The starting design is a nanobody set against the ribosomal silencing factor RsfS, with its CDR2 lying across the target's strands and its CDR1 and CDR3 meeting a helical region. All structures and outcomes here are predictions, with no affinity measurements behind them.

Target sequence: MRDLAVAALEDAKGQDIQVIDLADRSSFADYMIIVSGTSTRQVKAMSDRLIDNVRAHGIRPLGVEGAREAEWILVDLADVVVHLMLPQTRAFYNLEKLWAAPPASRSLRA

Starting nanobody: QVQLVESGGGLVQVGGSLRLSCVVSGSISSNAIYGWYRQAPGKRREMVADILIQGFTLYAGSVKGRFTISRDNAKKTSYLQMNNVKPEDTGVYYCRLWDGGDYWGQGTQVTVSS

Co-folded model of the target and the binder:
């Protein structure tokens, strides 16, 4: 699934594709993929092409969120969750940092 | 200055239900991401659930189908509905807010008894 999703995003001209391995976290997905589109139109188009490509390989997305605004679209492929974002939106949320650094017990005791 | 206060913890019987609340004070964006984490004695803090601005939810496999995270943006509050609780759900539950920074509450104890 991961490699199929990355190939589809590359084909759709996705920018700055990043794959985050979630295997060491208490998450129900194995990978999170973050990709940028240059406009809300491209973000939407990439989402549509991703969905079409995975369906052509017999995979049904579990959900699609955010397509109306298209500043941030989330496509749930079960083992893989794909975030398609405008660059500014991606920088603000910084999801790579949120899920890349597991919480440490010491940092939570002020 | 952002502060998070958990409430609703306590003693609950196996198979029972409990609802945790996390109220955020201070200035936060409408794009904030809420989470619930827990720590059992002698274990690392682990993710229980996250809820994103679009309403998309992530759950740890051990709680999927039993726990539900929700949010009320007007009240700046997240909720964790814990159903069919098990002894392994015992621990300190922390709410987390990700909003340009990483913020944590002080925790609320949940104890599951037989």
């Amino acid at each position: 699934m991961r490699d199929l999703a990355v190939a589809a995003l590359e084909d759709a001209k996705g920018q700055d594709i990043q794959v985050i391995d979630l295997a060491d976290r208490s998450s129900f997905a194995d990978y999170m993929i973050i990709v940028s589109g240059t406009s809300t139109r491209q973000v939407k188009a990439m989402s549509d092409r991703l969905i079409d490509n995975v369906r052509a390989h017999g995979i049904r997305p579990l959900g699609v969120e955010g397509a109306r605004e298209a500043e941030w679209i989330l496509v749930d492929l079960a083992d893989v969750v794909v975030h398609l974002m405008l660059p500014q939106t991606r920088a603000f949320y910084n999801l790579e940092k949120l899920w890349a650094a597991p919480p440490a017990s010491r940092s939570l005791r002020a | 200055q952002v502060q998070l206060v958990e409430s609703g913890g306590g003693l609950v019987q196996v198979g029972g239900s409990l609802r945790l609340s996390c109220v955020v004070s201070g200035s936060i964006s409408s794009n904030a991401i809420y989470g619930w984490y827990r720590q059992a004695p002698g274990k690392r803090r682990e993710m229980v659930a996250d809820i994103l601005i679009q309403g998309f939810t992530l759950y740890a496999g051990s709680v999927k189908g039993r726990f539900t995270i929700s949010r009320d943006n007007a009240k700046k509050t997240s909720y964790l509905q814990m159903n069919n609780v098990k002894p392994e759900d015992t621990g300190v539950y922390y709410c987390r807010l990700w909003d340009g920074g990483d913020y944590w509450g002080q925790g609320t104890q949940v104890t599951v008894s037989s």

Numbering is sequential along each chain, not by an antibody scheme. In CDR2, Asp50 hydrogen-bonds to target Trp99, Leu52 lies against target Trp72 and Trp99, Phe56 covers target Glu65, Leu74 and Asp76, and Leu58 meets target Phe28 and Trp99. Binder Ile33 and Ile53 rest on target Tyr93, whose backbone hydrogen-bonds to binder Trp98. Framework Arg45 and Trp104 reach target Pro103.

Each trial mutates the incumbent, the best design so far, and mutated residues are always the binder's.

Trial 1 makes Ser29Tyr, Leu52Glu and Thr57Asp, and is predicted to impair binding. The variant cannot be placed reliably. Only position 52 had steady contacts, so a charge between target Trp72 and Trp99 is the likeliest cause.

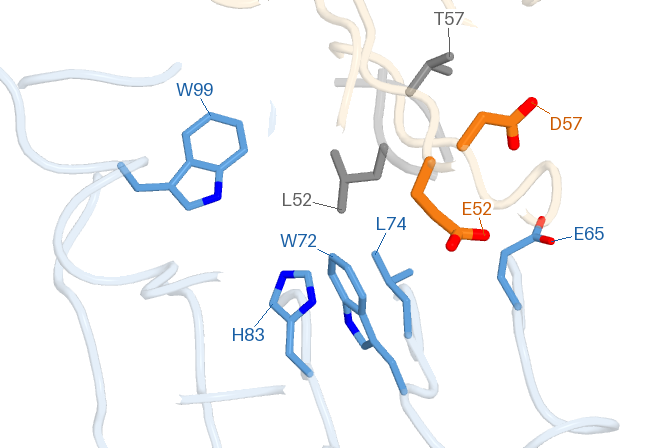
Leu52Glu and Thr57Asp near target Trp72, Leu74 and Trp99, with old side chains gray, new ones orange and target residues blue. These views use one predicted model apiece and draw its polar contacts as dashes; the text counts only contacts that most of the models share.

Trial 2, with Asn31Thr, Ile33Leu and Arg96Lys, scores below the incumbent. Its placement is uncertain despite the conservative chemistry. Binder Asn31 and Arg96 only grazed the target, so the shape of Ile33 against target Tyr93 may matter.

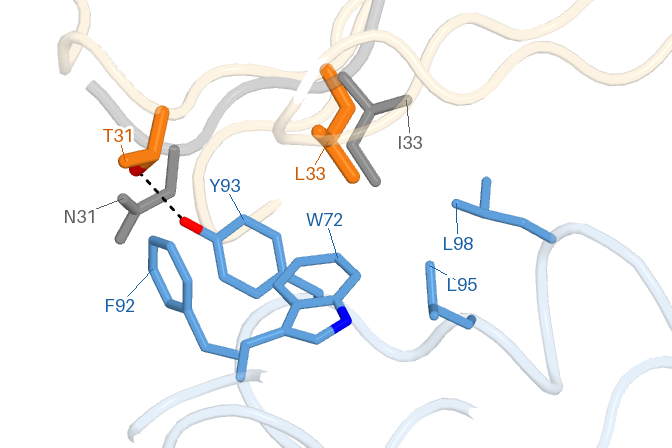
Ile33Leu and Asn31Thr beside target Phe92, Tyr93 and Leu98.

Trial 3 combines Asp50Thr, Leu52Tyr and Asp99Pro for a large predicted gain. Binder Thr50 now leans on target Trp99, and the hydrogen bond to that residue passes to binder Tyr52, which also contacts target Trp72, Leu74 and His83. Binder Pro99 settles against target Phe92 and Tyr93. Shedding two charges beside aromatic rings plausibly helps, though no mutation is tested alone. This becomes the incumbent.

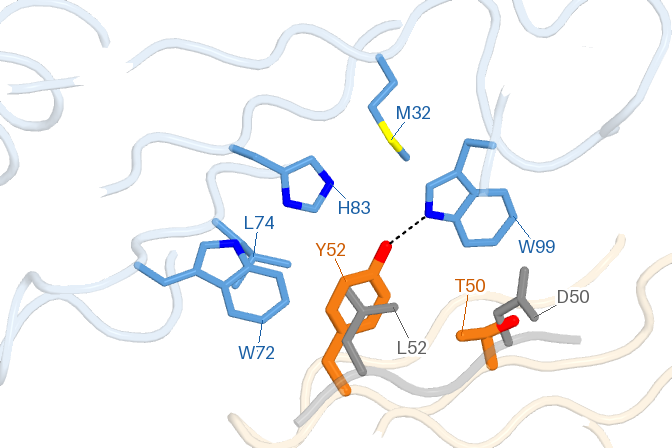
Leu52Tyr and Asp50Thr among target Trp72, Leu74, His83 and Trp99.

In trial 4, Thr50Asp, Gln54Ile and Leu58Ile are predicted to weaken binding sharply. No dependable pose emerges. Binder Gln54 gives up a hydrogen bond to the backbone of target Trp72, and Asp50 returns a charge beside target Trp99, perhaps unwelcome now that binder Tyr52 supplies the hydrogen bond there.

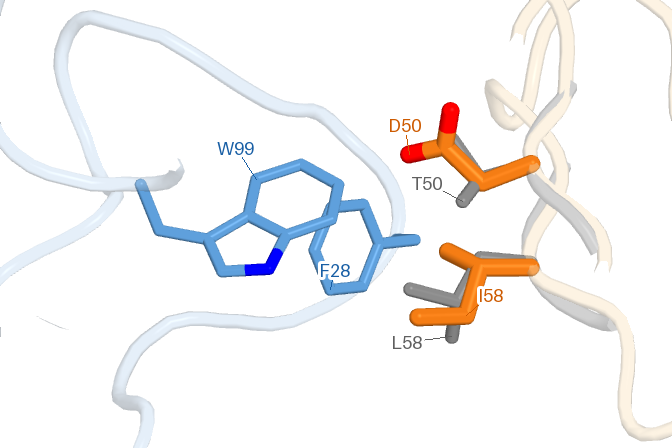
Leu58Ile and Thr50Asp, laid onto the earlier pose, with target Phe28 and Trp99.

Trial 5 introduces Tyr52Leu, Ile53Phe, Phe56Met and Leu58Phe, and scores far below the incumbent. The binding mode is unresolved. CDR2 stays hydrophobic, but loses the hydroxyl at 52 and the ring that covered target Leu74 and Val81 from 56, suggesting that hydrophobicity alone is insufficient.

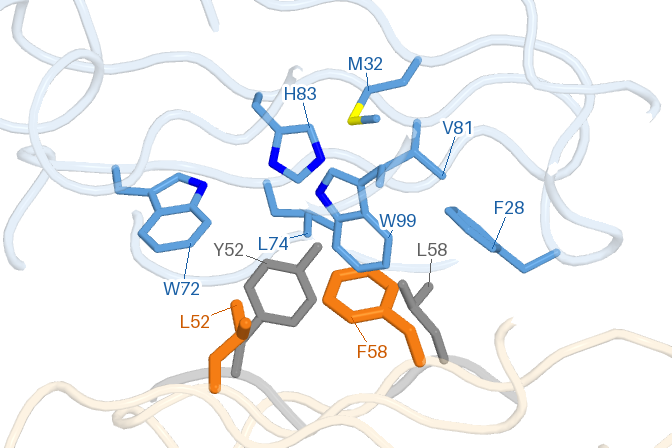
Leu58Phe and Tyr52Leu near target Phe28, Trp72, Leu74 and Trp99.

Trial 6 brings Ile33Leu, Arg96Gly and Pro99Asn, a large predicted loss. Binder Leu33 contacts target Leu98 instead of Tyr93, Gly96 and Asn99 make no lasting contact, and Thr50 leaves target Trp99. Binder Trp104 picks up target Leu108, apparently too little to repay the uncovering of target Phe92 and Tyr93. The incumbent stays.

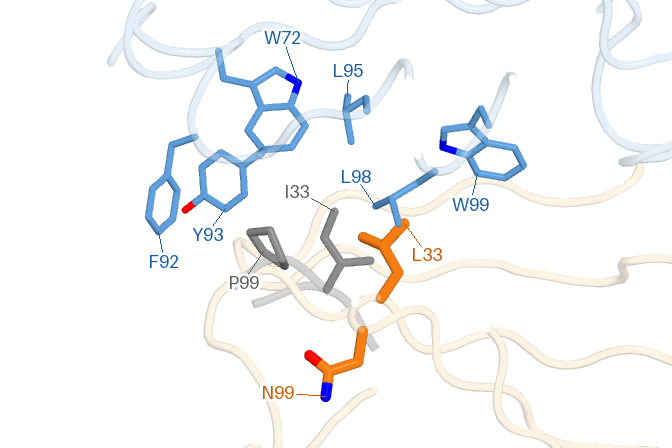
Ile33Leu and Pro99Asn with target Phe92, Tyr93 and Leu98.

With Ile33Trp, Arg96Phe and Trp98Tyr, trial 7 is predicted to impair binding severely. The complex is poorly defined. Binder Trp98 had lain along target Lys97 and Leu98 while bonding to the Tyr93 backbone, a geometry tyrosine may not reproduce. Tryptophan at 33 could also crowd the site.

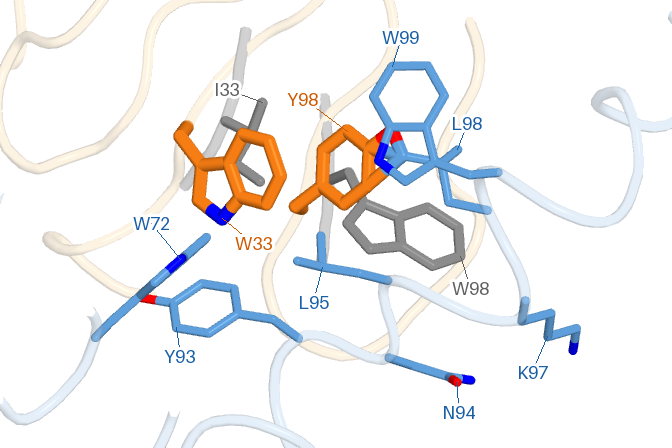
Trp98Tyr and Ile33Trp beside target Tyr93, Lys97 and Leu98.

Trial 8 tests Thr50Asp, Tyr52Leu and Trp98Tyr, and scores far lower than the incumbent. No placement is convincing. The starting design did hold a pose with Asp50 and Leu52, which casts some suspicion on the change at 98.

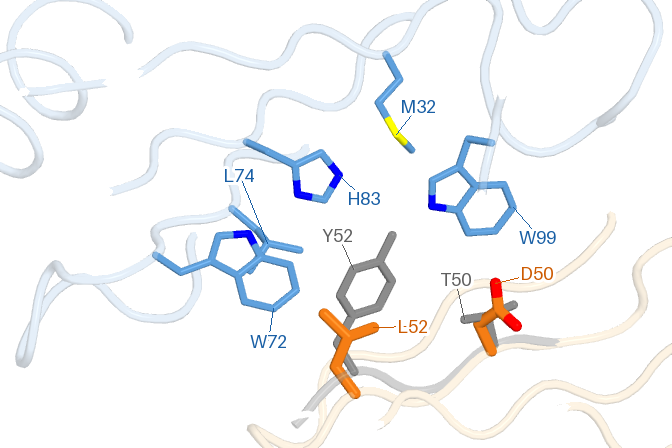
Tyr52Leu and Thr50Asp, laid onto the earlier pose, near target Trp72, His83 and Trp99.

Thr50Asp, Trp98Tyr and Pro99Asp make trial 9 a large predicted loss. The pose is again unreliable. Binder Tyr52 remains, but evidently cannot offset changes facing both target Trp99 and Tyr93.

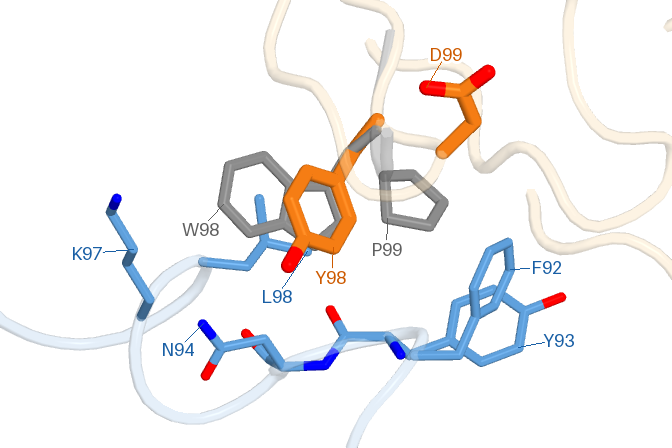
Trp98Tyr and Pro99Asp, laid onto the earlier pose, by target Phe92, Tyr93 and Lys97.

Trial 10 applies Thr50Phe, Tyr52Ile, Trp98Met and Pro99Asp, and is predicted to weaken binding greatly. The nanobody finds no clear seat. Isoleucine and methionine are poor stand-ins for side chains that both offered a ring and made a hydrogen bond, which may explain the result.

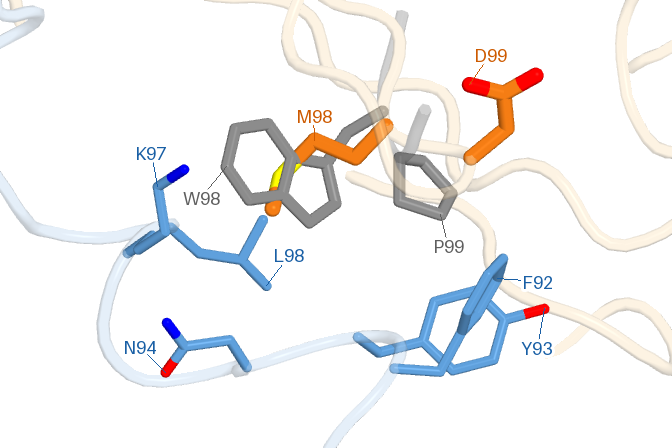
Trp98Met and Pro99Asp near target Phe92, Tyr93 and Leu98.

In trial 11, Ile33His, Tyr52Asn and Pro99Ile score far below the incumbent. Their new contacts are uncertain. Asparagine can hydrogen-bond, but is probably too short to span target Trp72, Leu74 and His83, while histidine makes the patch facing target Tyr93 more polar.

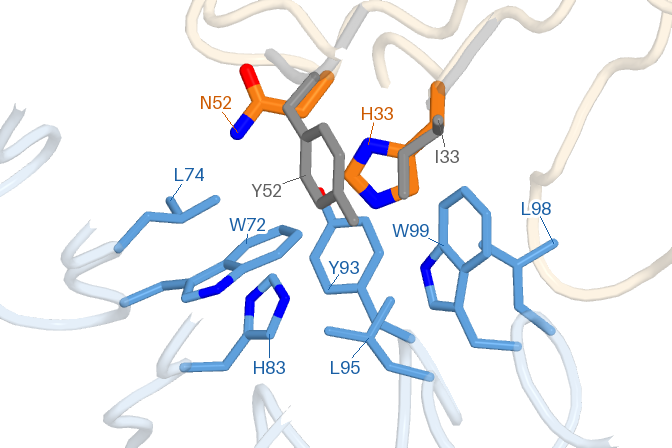
Tyr52Asn and Ile33His, laid onto the earlier pose, among target Trp72, Tyr93 and Trp99.

Trial 12 carries Thr50Asp, Leu58Phe and Trp98Tyr, with a large predicted loss. No trustworthy complex results. Phenylalanine may be too bulky between target Phe28 and Trp99, but both companion mutations recur in earlier losses.

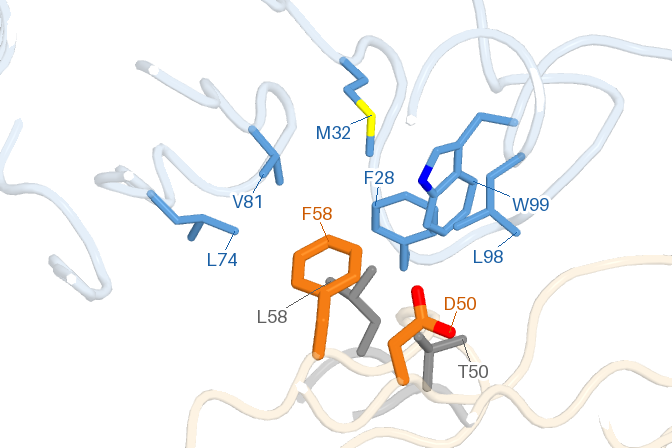
Leu58Phe and Thr50Asp with target Phe28, Leu98 and Trp99.

Ser29Asp, Asn31Asp, Ile33Phe and Tyr52Thr, in trial 13, are predicted to impair binding heavily. The orientation is undetermined. CDR1 gains two charges near target Phe92 and Tyr93, while threonine at 52 presumably leaves much of the tyrosine's space empty.

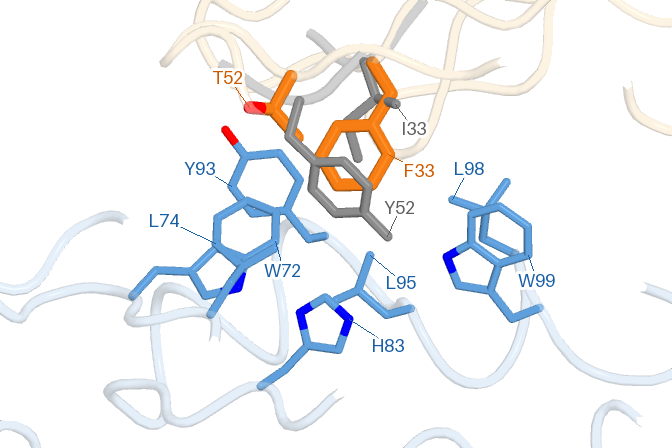
Tyr52Thr and Ile33Phe, laid onto the earlier pose, near target Trp72, Tyr93 and Trp99.

Trial 14 makes Ser29Asn, Ile53Pro, Gln54Ile and Leu58Ile, and is predicted to improve binding. Binder Asn29 contacts target Phe92 more fully, and Pro53 bridges target Trp72 and Tyr93, where isoleucine only brushed the latter. Binder Ile54 loses the backbone hydrogen bond but adds target Glu65 and Gly66 to Trp72 and Leu74, while Ile58 keeps leucine's partners. Broader packing seems to outweigh this and the lost contacts of binder Met47 and Gly61. Both isoleucines appeared in trial 4, which points toward Asp50 as the problem there. This variant is the new incumbent.

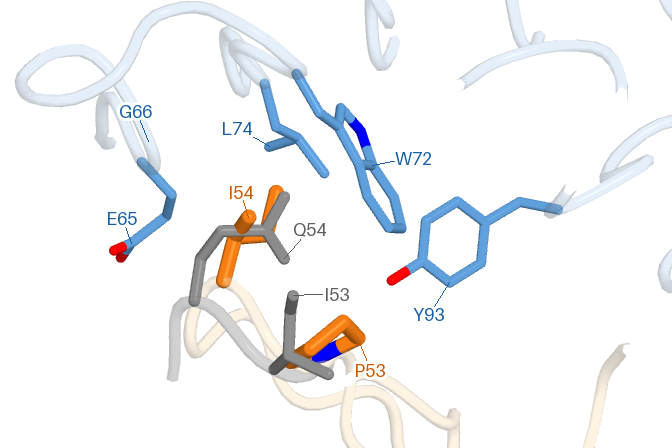
Gln54Ile and Ile53Pro beside target Glu65, Gly66, Trp72 and Tyr93.

Trial 15, with Ala32Pro, Arg96Trp and Pro99Asp, is predicted to strengthen binding. The pose shifts. Binder Trp96 lies against target Leu98, which arginine hardly reached, Tyr37 gains target Ala104, and Asp102 forms a salt bridge with target Arg106. These gains appear to repay the weaker contact at binder position 99 and the loss of Thr50 from target Trp99 and Tyr52 from target Leu95. Binder Pro32 has no steady contact, so its role is unexplained. All three mutations carry forward.

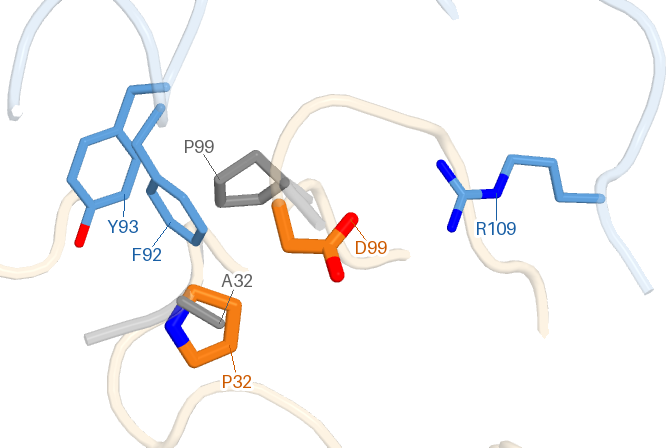
Pro99Asp and Ala32Pro with target Phe92, Tyr93 and Arg109.

Trial 16 introduces Ile33Leu, Trp96Tyr and Gly100Glu, and scores far below the incumbent. The pose moves, and none of the new side chains holds a contact, giving up those with target Tyr93 and Leu98. Binder Phe56 gains target Glu65, but Ile54 loses target Glu65 and Gly66, and Ile58 loses target Trp99. Changes beside the helical region thus seem to unsettle CDR2 too.

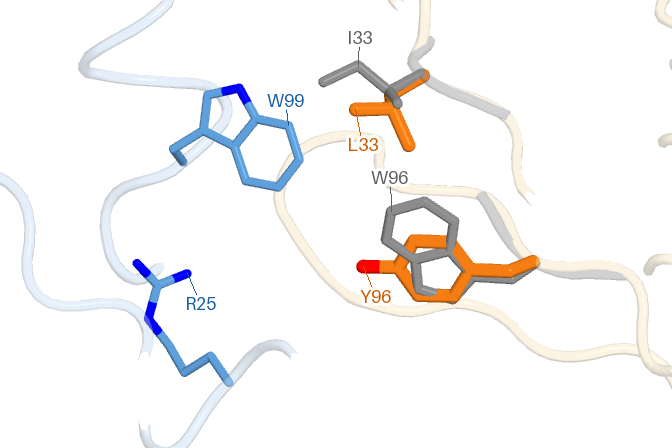
Ile33Leu and Trp96Tyr, with the old binder laid onto the new pose, and target Arg25 and Trp99.

The best design is that of trial 15, which scores far above the start, although its predicted interface is only moderately certain.

Final nanobody: QVQLVESGGGLVQVGGSLRLSCVVSGSINSNPIYGWYRQAPGKRREMVATIYPIGFTIYAGSVKGRFTISRDNAKKTSYLQMNNVKPEDTGVYYCWLWDGGDYWGQGTQVTVSS

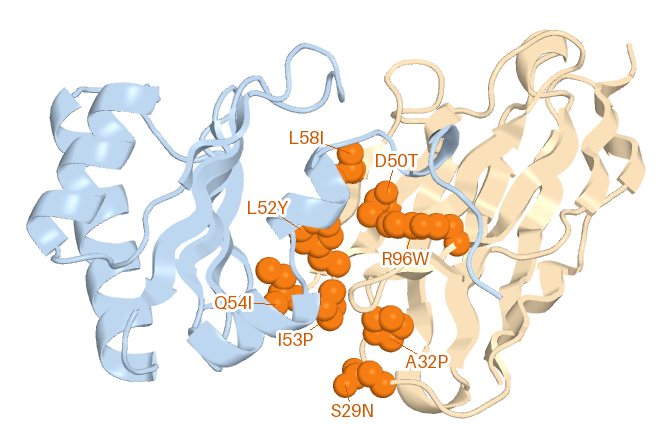
The final complex, with the target pale blue, the binder pale orange and side chains that differ from the start as orange spheres.

The predictions favor a binder that covers this target's aromatic surface with closely fitted side chains. At binder position 52 they favor tyrosine, spanning target Trp72, Leu74 and His83 and hydrogen-bonding to Trp99. Around it belong compact Pro53, branched Ile54, aromatic Phe56 and an aliphatic residue at 58. Against target Tyr93 and Leu98, they favor binder Ile33, Trp96 and Trp98, with the backbone of Asn31 adding a hydrogen bond. At the rim, binder Asp102 suits target Arg106, while position 99 tolerates proline or aspartate.

The changes to avoid are replacing binder Ile33, Tyr52 or Trp98, putting phenylalanine at 58, and restoring aspartate at 50. Each accompanied predicted losses whenever tried, but always alongside other mutations, so their individual costs remain inferences.